Biochemist: The target is a TSCPD domain-containing protein from the Asgard group, possibly just one domain: MTETEYTYNPADGTDTCKISFNFELIEEEGKIIIKQLTIDGEKGCIGHNKSISLLVRDRVIQDLPIEELKEAGCKRASSCSQELAKALELLLKSRNELLE

The starting binder is an antibody Fv: VH: QVQLQQSDAELVKPGASVKISCKASGYTFTNHRIHWAKQKPEQGLEWIGYIDPEDGETKYNEKFKGKATLTADKSSSTAYMQLNSLTSEDSAVYFCKRDKNNHWGQGTTLTVSS VL: DIQMTQSPASLSVSVGETVTITCRASENSGNFNAWYQQKQGKSPQLLVYAGFLLLDGVPSRFSGSGSGTQYSLKINSLQSEDFGSYYCQHHEDGVQTFGGGTRLEIK

The predicted pose of the binder on its target:
Amino acid sequence: MTETEYTYNPADGTDTCKISFNFELIEEEGKIIIKQLTIDGEKGCIGHNKSISLLVRDRVIQDLPIEELKEAGCKRASSCSQELAKALELLLKSRNELLE
Amino acid sequence: QVQLQQSDAELVKPGASVKISCKASGYTFTNHRIHWAKQKPEQGLEWIGYIDPEDGETKYNEKFKGKATLTADKSSSTAYMQLNSLTSEDSAVYFCKRDKNNHWGQGTTLTVSS
Amino acid sequence: DIQMTQSPASLSVSVGETVTITCRASENSGNFNAWYQQKQGKSPQLLVYAGFLLLDGVPSRFSGSGSGTQYSLKINSLQSEDFGSYYCQHHEDGVQTFGGGTRLEIK
């Protein structure tokens, strides 16, 4: 099994905390597993982002509550949770068009 | 196990039409689209279009509109591609492919010769 | 529709060498890029999806990368079973576009 790096950055021009999501992923038996998430940036909610990184470790992306993450807003137009949901959806949509 | 079995190679004359079949087994035929692609030795793969066997919905690459017609028969679990007004440019190997996963037919060689 | 321009068209290399195959998209294709391997006489097989994620069972000497309009497949330490043809693909909402292919020949 080979870990693959996936970096997602919120779109320029969107009102976000401008943090980067850096995933280390593997695929095993059709499941995409987060081996590590690192969230980089000075403007995010440090405790929240560290908690997310710890909670998603070793989780299967297909099992994560992506629809609920879309609802987890903050005062910004798009929260870190909503951007995480976008990062995960993009990856799954691309995979599912070819494999699911 | 999923299989897509295509019809045998065809040798045809210019101006004719041909109908290539793709018989599916090992899954519920109406649950997946069937895509078609053309491959020439020097030109790689070209996507032709797809058909959804459930309702007959099709979508075509603009390049192949008028050239190719895609149909499906639920009762035989078979998709078809008809190619019209054949020219030497239509000589190629044609593949069917199920959407999702790596399930391709074995290919059907079409030779258009005067 | 998006166009994919793949290079090189063919390449002769020795076992153990590193190979890079490049695909240029006519517009930003995001993560909707894939790479296929086709061995002679066989149908294409998926190697890489989402631009960089290796399908389970694909050797780690393969890697996908890229951003914007340029995408690459790299094969480190080429093995004899790696020869064949390679295709990039963009896919979106059922529409598929393939690159012209690269024949990889082992010297």

Where do they meet?

Structural biologist: Every structure and binding effect discussed here is computed, not measured. HC and LC mark the binder's heavy and light chains, and numbering runs sequentially along each chain.

The site centers on the target's helix from L90 to L99, beside strand residues including Y6, E27 and I32. The LC supplies most of the interface through its CDR loops and framework, while CDR-H3 meets the helix's end.

Biochemist: What comes of Y to I at LC position 49 with L to A at LC position 53?

Structural biologist: This candidate is expected to be a much weaker binder. Framework residue LC Y49 hydrogen-bonds to target E27 and R95, and LC L53 rests against target L25 and I32. Isoleucine lacks the hydroxyl and alanine has less reach, which may explain why no reliable complex emerges.

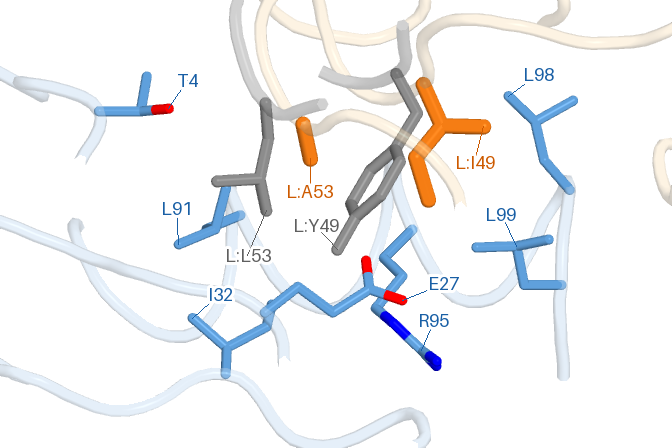
LC Y to I at 49 and L to A at 53 are overlaid on the parent pose near target E27, I32 and R95, with old side chains gray, new ones orange and target residues blue. Throughout, dashed lines are the polar contacts of just the one model drawn; a bond that most other predictions lack is treated as absent in the text.

Biochemist: And N to F at HC position 101 with D to S at LC position 56?

Structural biologist: Predicted affinity is about the same, so the parent sequence, our best so far, stays. HC F101 keeps the backbone bond to target L98 and trades a hydrogen bond to L99 for packing. LC S56 still bonds to target E29's backbone and now bonds to E27, but LC Y49 loses its E27 bond. The changes may cancel.

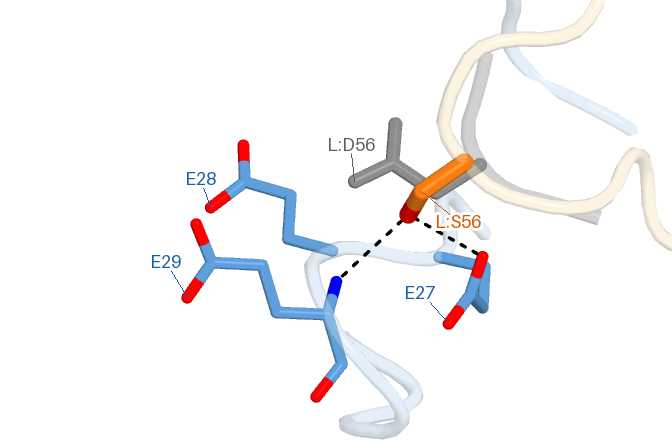
LC D to S at 56 is shown with target E27, E28 and E29.

Biochemist: What about F to L at LC position 32 and A to G at LC position 34?

Structural biologist: The pair is computed to be highly unfavorable. In CDR-L1, LC F32 lies across target L90, K93, S94 and E97, while LC A34 grazes target L98. The candidate cannot be placed confidently; perhaps leucine covers less helix and glycine loosens the loop.

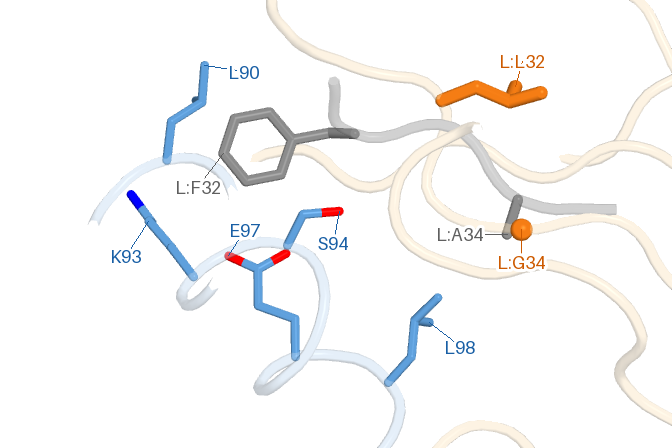
LC F to L at 32 and A to G at 34 are overlaid on the parent pose near target K93, S94 and L98.

Biochemist: How about N to G at LC position 31 with E to G at LC position 92?

Structural biologist: That is expected to reduce affinity sharply. LC N31 touches target L90 and bonds through its backbone to S94; LC E92, in CDR-L3, hardly reaches target E97. The new contacts are uncertain, but glycines could make both loops too flexible.

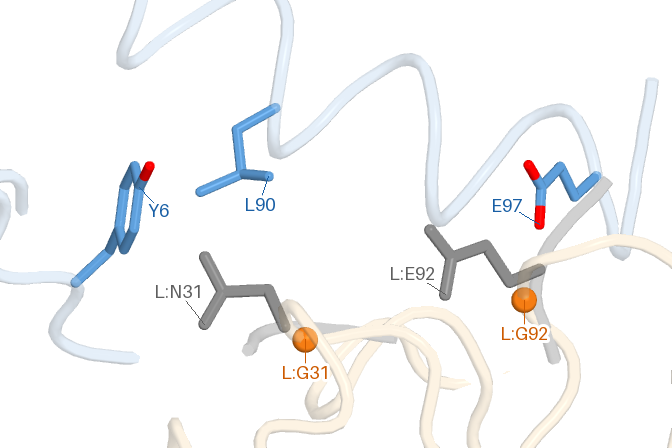
LC N to G at 31 and E to G at 92 are overlaid on the parent pose near target L90 and E97.

Biochemist: What does L to Y at LC position 55 do?

Structural biologist: A much weaker binder is expected. LC L55, in CDR-L2, makes a nonpolar contact with target L99. Tyrosine yields no dependable binding arrangement, suggesting that its larger, polar-tipped ring fits poorly there.

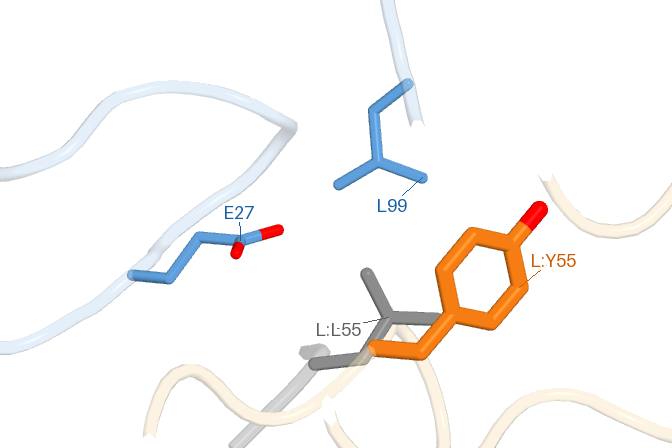
LC L to Y at 55 is overlaid on the parent pose near target E27 and L99.

Biochemist: And N to G at HC position 101 with N to Q at LC position 31?

Structural biologist: These substitutions are expected to enhance affinity, and both enter the parent sequence. The longer LC Q31 reaches target Y6, packing and hydrogen-bonding there while keeping the L90 and S94 contacts. HC G101 loses the bond to target L99 but retains the backbone bond to L98, which HC K100 now also touches. The added reach may help, though neither substitution is tested alone.

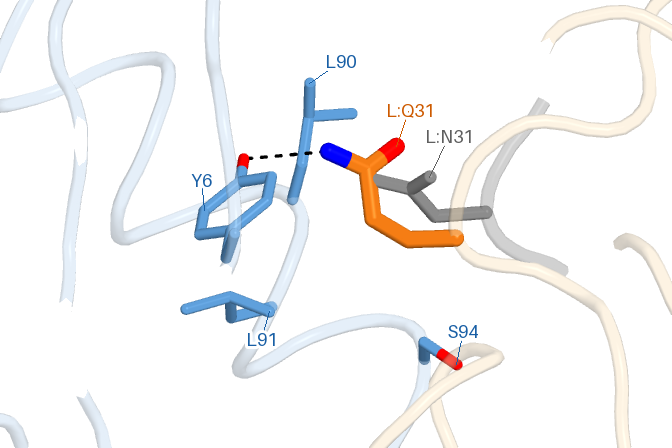
LC N to Q at 31 is shown with target Y6, L90 and S94.

Biochemist: What about F to Q at LC position 32 and N to L at LC position 33?

Structural biologist: This candidate is expected to be a much stronger binder and becomes the parent sequence. Where phenylalanine only packed, LC Q32 hydrogen-bonds to the backbone of target L90 and S94, still lying against K93 and S94. LC Y49 gains contact with target S94, and LC A50 with L91 and S94, although LC Q31 and LC F52 lose hydrogen bonds.

An amide may let the helix settle more snugly. LC position 33 makes no steady target contact before or after, but leucine could contribute by shaping the loop.

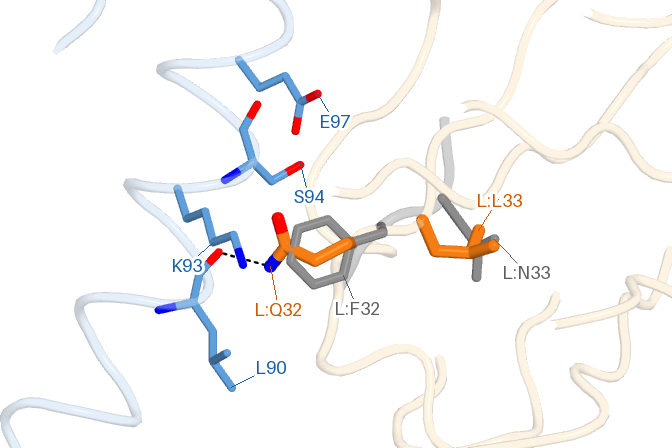
LC F to Q at 32 and N to L at 33 are shown with target L90, K93 and S94.

Biochemist: How do Y to N at LC position 49 and H to L at LC position 91 fare?

Structural biologist: They are computed to be strongly unfavorable. LC H91, in CDR-L3, hydrogen-bonds to target S94 and E97, which a leucine side chain cannot do. Asparagine is probably too short to span target E27, R95 and L99 as LC Y49 does. With no trustworthy complex, either loss could be responsible.

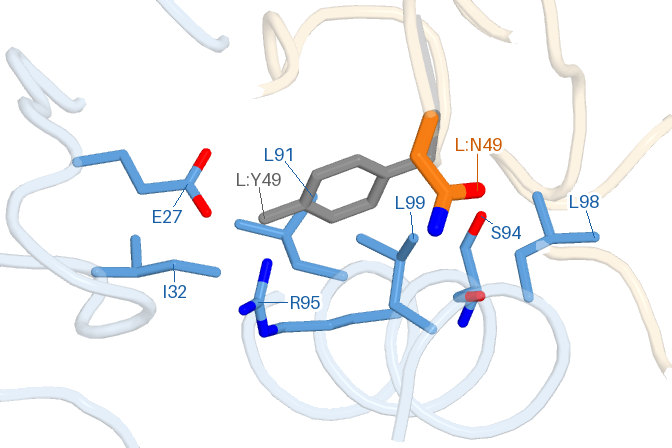
LC Y to N at 49 is overlaid on the parent pose near target E27, R95 and L99.

Biochemist: And L to V at LC position 53 with G to K at LC position 94?

Structural biologist: Together they are expected to reduce affinity greatly. LC L53 now only brushes target E27, I32 and L91, while LC G94 bonds through its backbone to target E97. Lysine might distort that turn, but the candidate's placement is unreliable and the cause unclear.

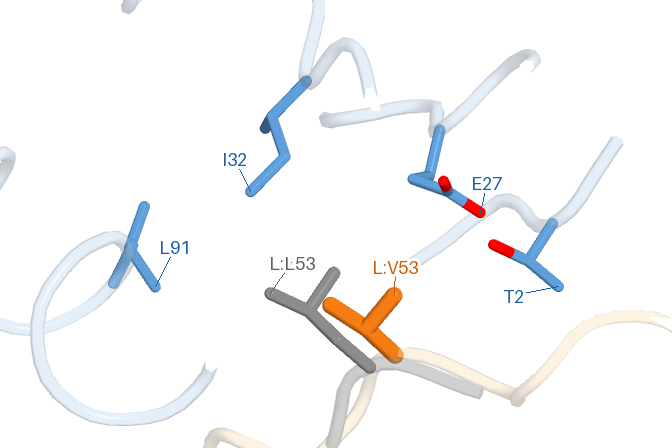
LC L to V at 53 is shown with target E27, I32 and L91.

Biochemist: What follows from A to H at LC position 50 and D to H at LC position 93?

Structural biologist: The result is expected to be a far weaker binder. LC A50 sits against target L91 with its backbone bonded to S94, and LC D93's backbone bonds to target E97. No convincing complex forms in the prediction. Histidine may crowd the space alanine occupies, though the other substitution could also matter.

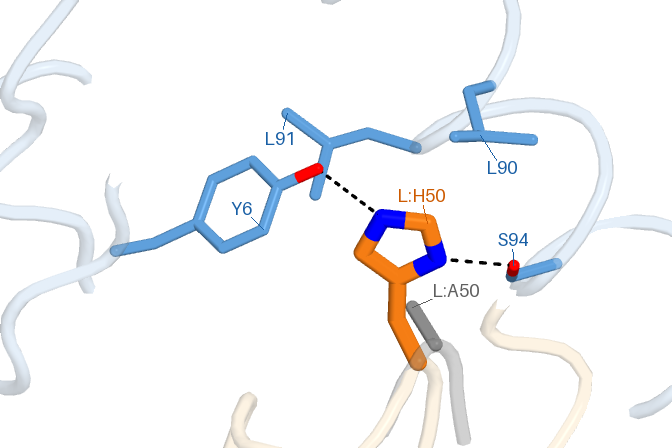
LC A to H at 50 is shown with target Y6, L91 and S94.

Biochemist: How about Q to F at LC position 32 with D to G at LC position 93?

Structural biologist: That combination is computed to be very unfavorable. LC F32 lies against target K93, S94 and E97 but lacks glutamine's bonds to the helix backbone. Despite some gains elsewhere, LC Q31, Y49 and A50 lose packing against target Y6, S94 and L91, respectively. LC G93 keeps the backbone bond to target E97, so I suspect mainly the lost glutamine, without excluding added flexibility.

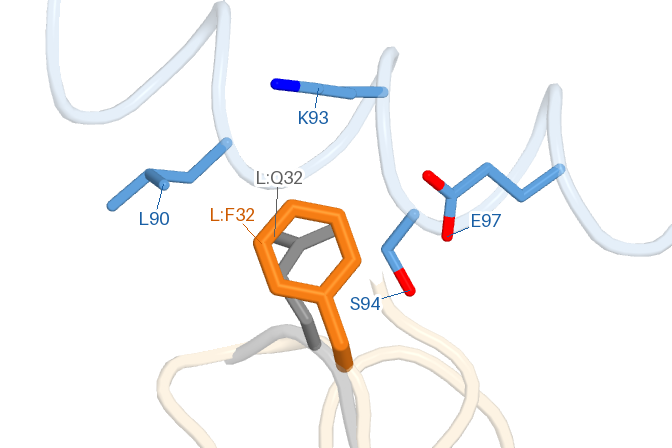
LC Q to F at 32 is shown with target L90, K93, S94 and E97.

Biochemist: What of K to R at HC position 100 with Y to P at LC position 49?

Structural biologist: A large reduction in affinity is expected. HC K100 bonds to target N96's backbone and lies along L98, L99 and E100. Arginine preserves the charge, whereas proline removes LC Y49's ring and may disturb its strand. Proline seems the likelier cause, but there is no reliable structure to check.

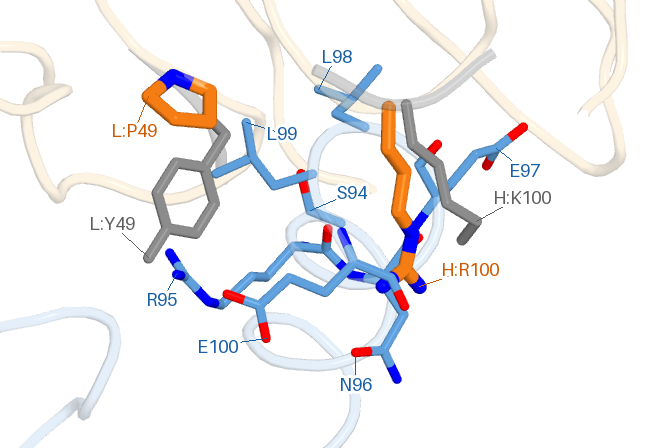
HC K to R at 100 and LC Y to P at 49 are overlaid on the parent pose near target R95, N96 and L99.

Biochemist: And Y to D at LC position 49?

Structural biologist: This alone is expected to give a much weaker binder. Tyrosine's contacts span target E27, S94, R95 and L99, whereas the aspartate candidate has no well-defined placement. Repulsion from target E27 is possible, but losing the ring and hydroxyl is what all the replacements here share.

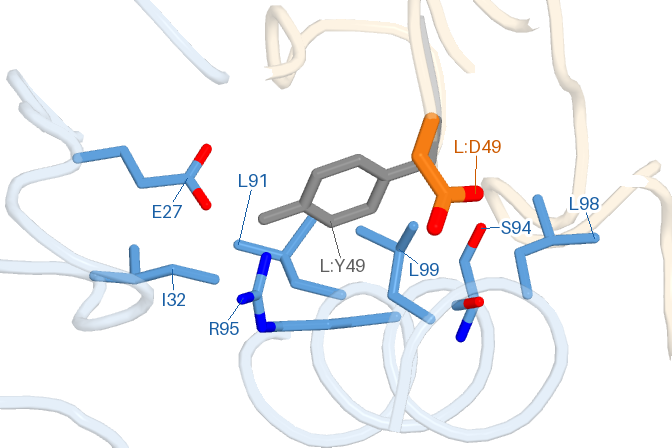
LC Y to D at 49 is overlaid on the parent pose near target E27, S94 and R95.

Biochemist: What about Q to N at LC position 31 and Q to F at LC position 32?

Structural biologist: Restoring those starting residues is computed to be unfavorable. LC N31 loses target Y6 and only skims L90 and S94. LC F32 touches target L90, K93 and S94 without the hydrogen bonds, and LC Y49 and A50 again lose packing. LC L33 remains, so it apparently cannot sustain that arrangement without the glutamines.

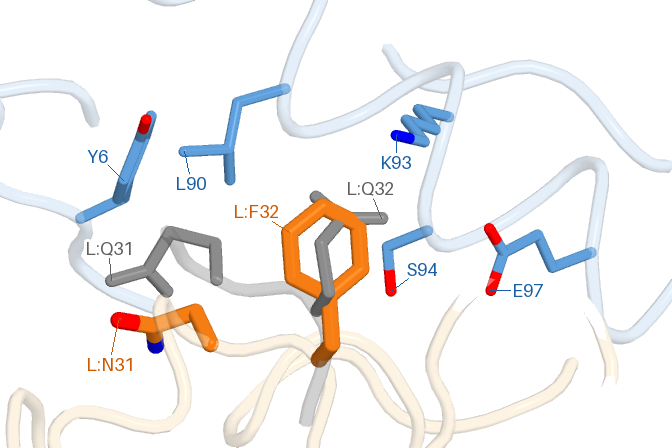
LC Q to N at 31 and Q to F at 32 are shown with target Y6, L90 and S94.

Biochemist: What does D to N at HC position 52 do?

Structural biologist: It is expected to enhance affinity and joins the parent sequence. It removes a negative charge from CDR-H2, but neither residue steadily touches the target, so the contacts do not explain the gain.

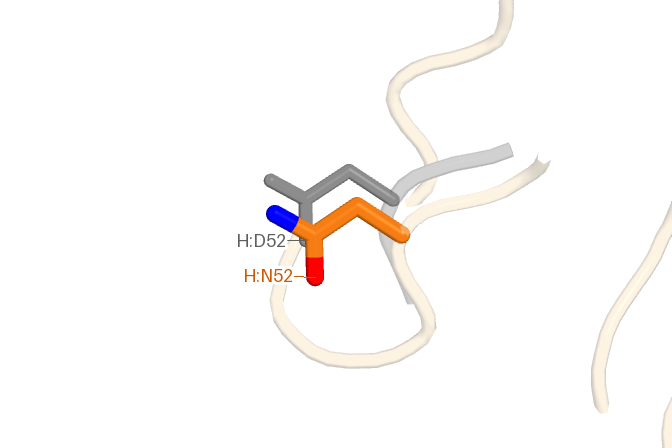
HC D to N at 52 is shown, with no target residue close enough to draw.

Biochemist: Which sequence comes out best overall?

Structural biologist: That candidate, expected to be a much stronger binder than the start, carries HC N52 and G101 with LC Q31, Q32 and L33: VH: QVQLQQSDAELVKPGASVKISCKASGYTFTNHRIHWAKQKPEQGLEWIGYINPEDGETKYNEKFKGKATLTADKSSSTAYMQLNSLTSEDSAVYFCKRDKGNHWGQGTTLTVSS VL: DIQMTQSPASLSVSVGETVTITCRASENSGQQLAWYQQKQGKSPQLLVYAGFLLLDGVPSRFSGSGSGTQYSLKINSLQSEDFGSYYCQHHEDGVQTFGGGTRLEIK

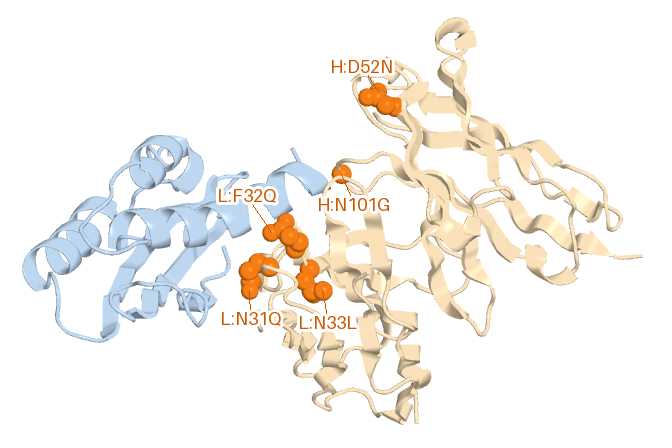
The whole final complex shows the target pale blue, the binder pale orange and side chains differing from the start as orange spheres.

Biochemist: So what does this target want from a binder?

Structural biologist: The predictions favor hydrogen bonds along the helix, flanked by close nonpolar packing. That means tyrosine at LC 49 for target E27 and R95, glutamine at LC 32 for the helix backbone, histidine at LC 91 for target S94 and E97, and glutamine at LC 31 to reach target Y6. Small LC A50 and aromatic LC F52 cover target L91, while leucines at LC 46 and 55 meet target L99. HC K100's long side chain and HC G101's backbone hold the helix's end, and CDR-L3's backbone engages target E97.

They disfavor replacing LC Y49 or putting tyrosine at LC 55. Less certainly, because those substitutions come in pairs, they also disfavor hydrophobic residues at LC 32, bulk at LC 50 or 94, and extra glycines in CDR-L1 and CDR-L3.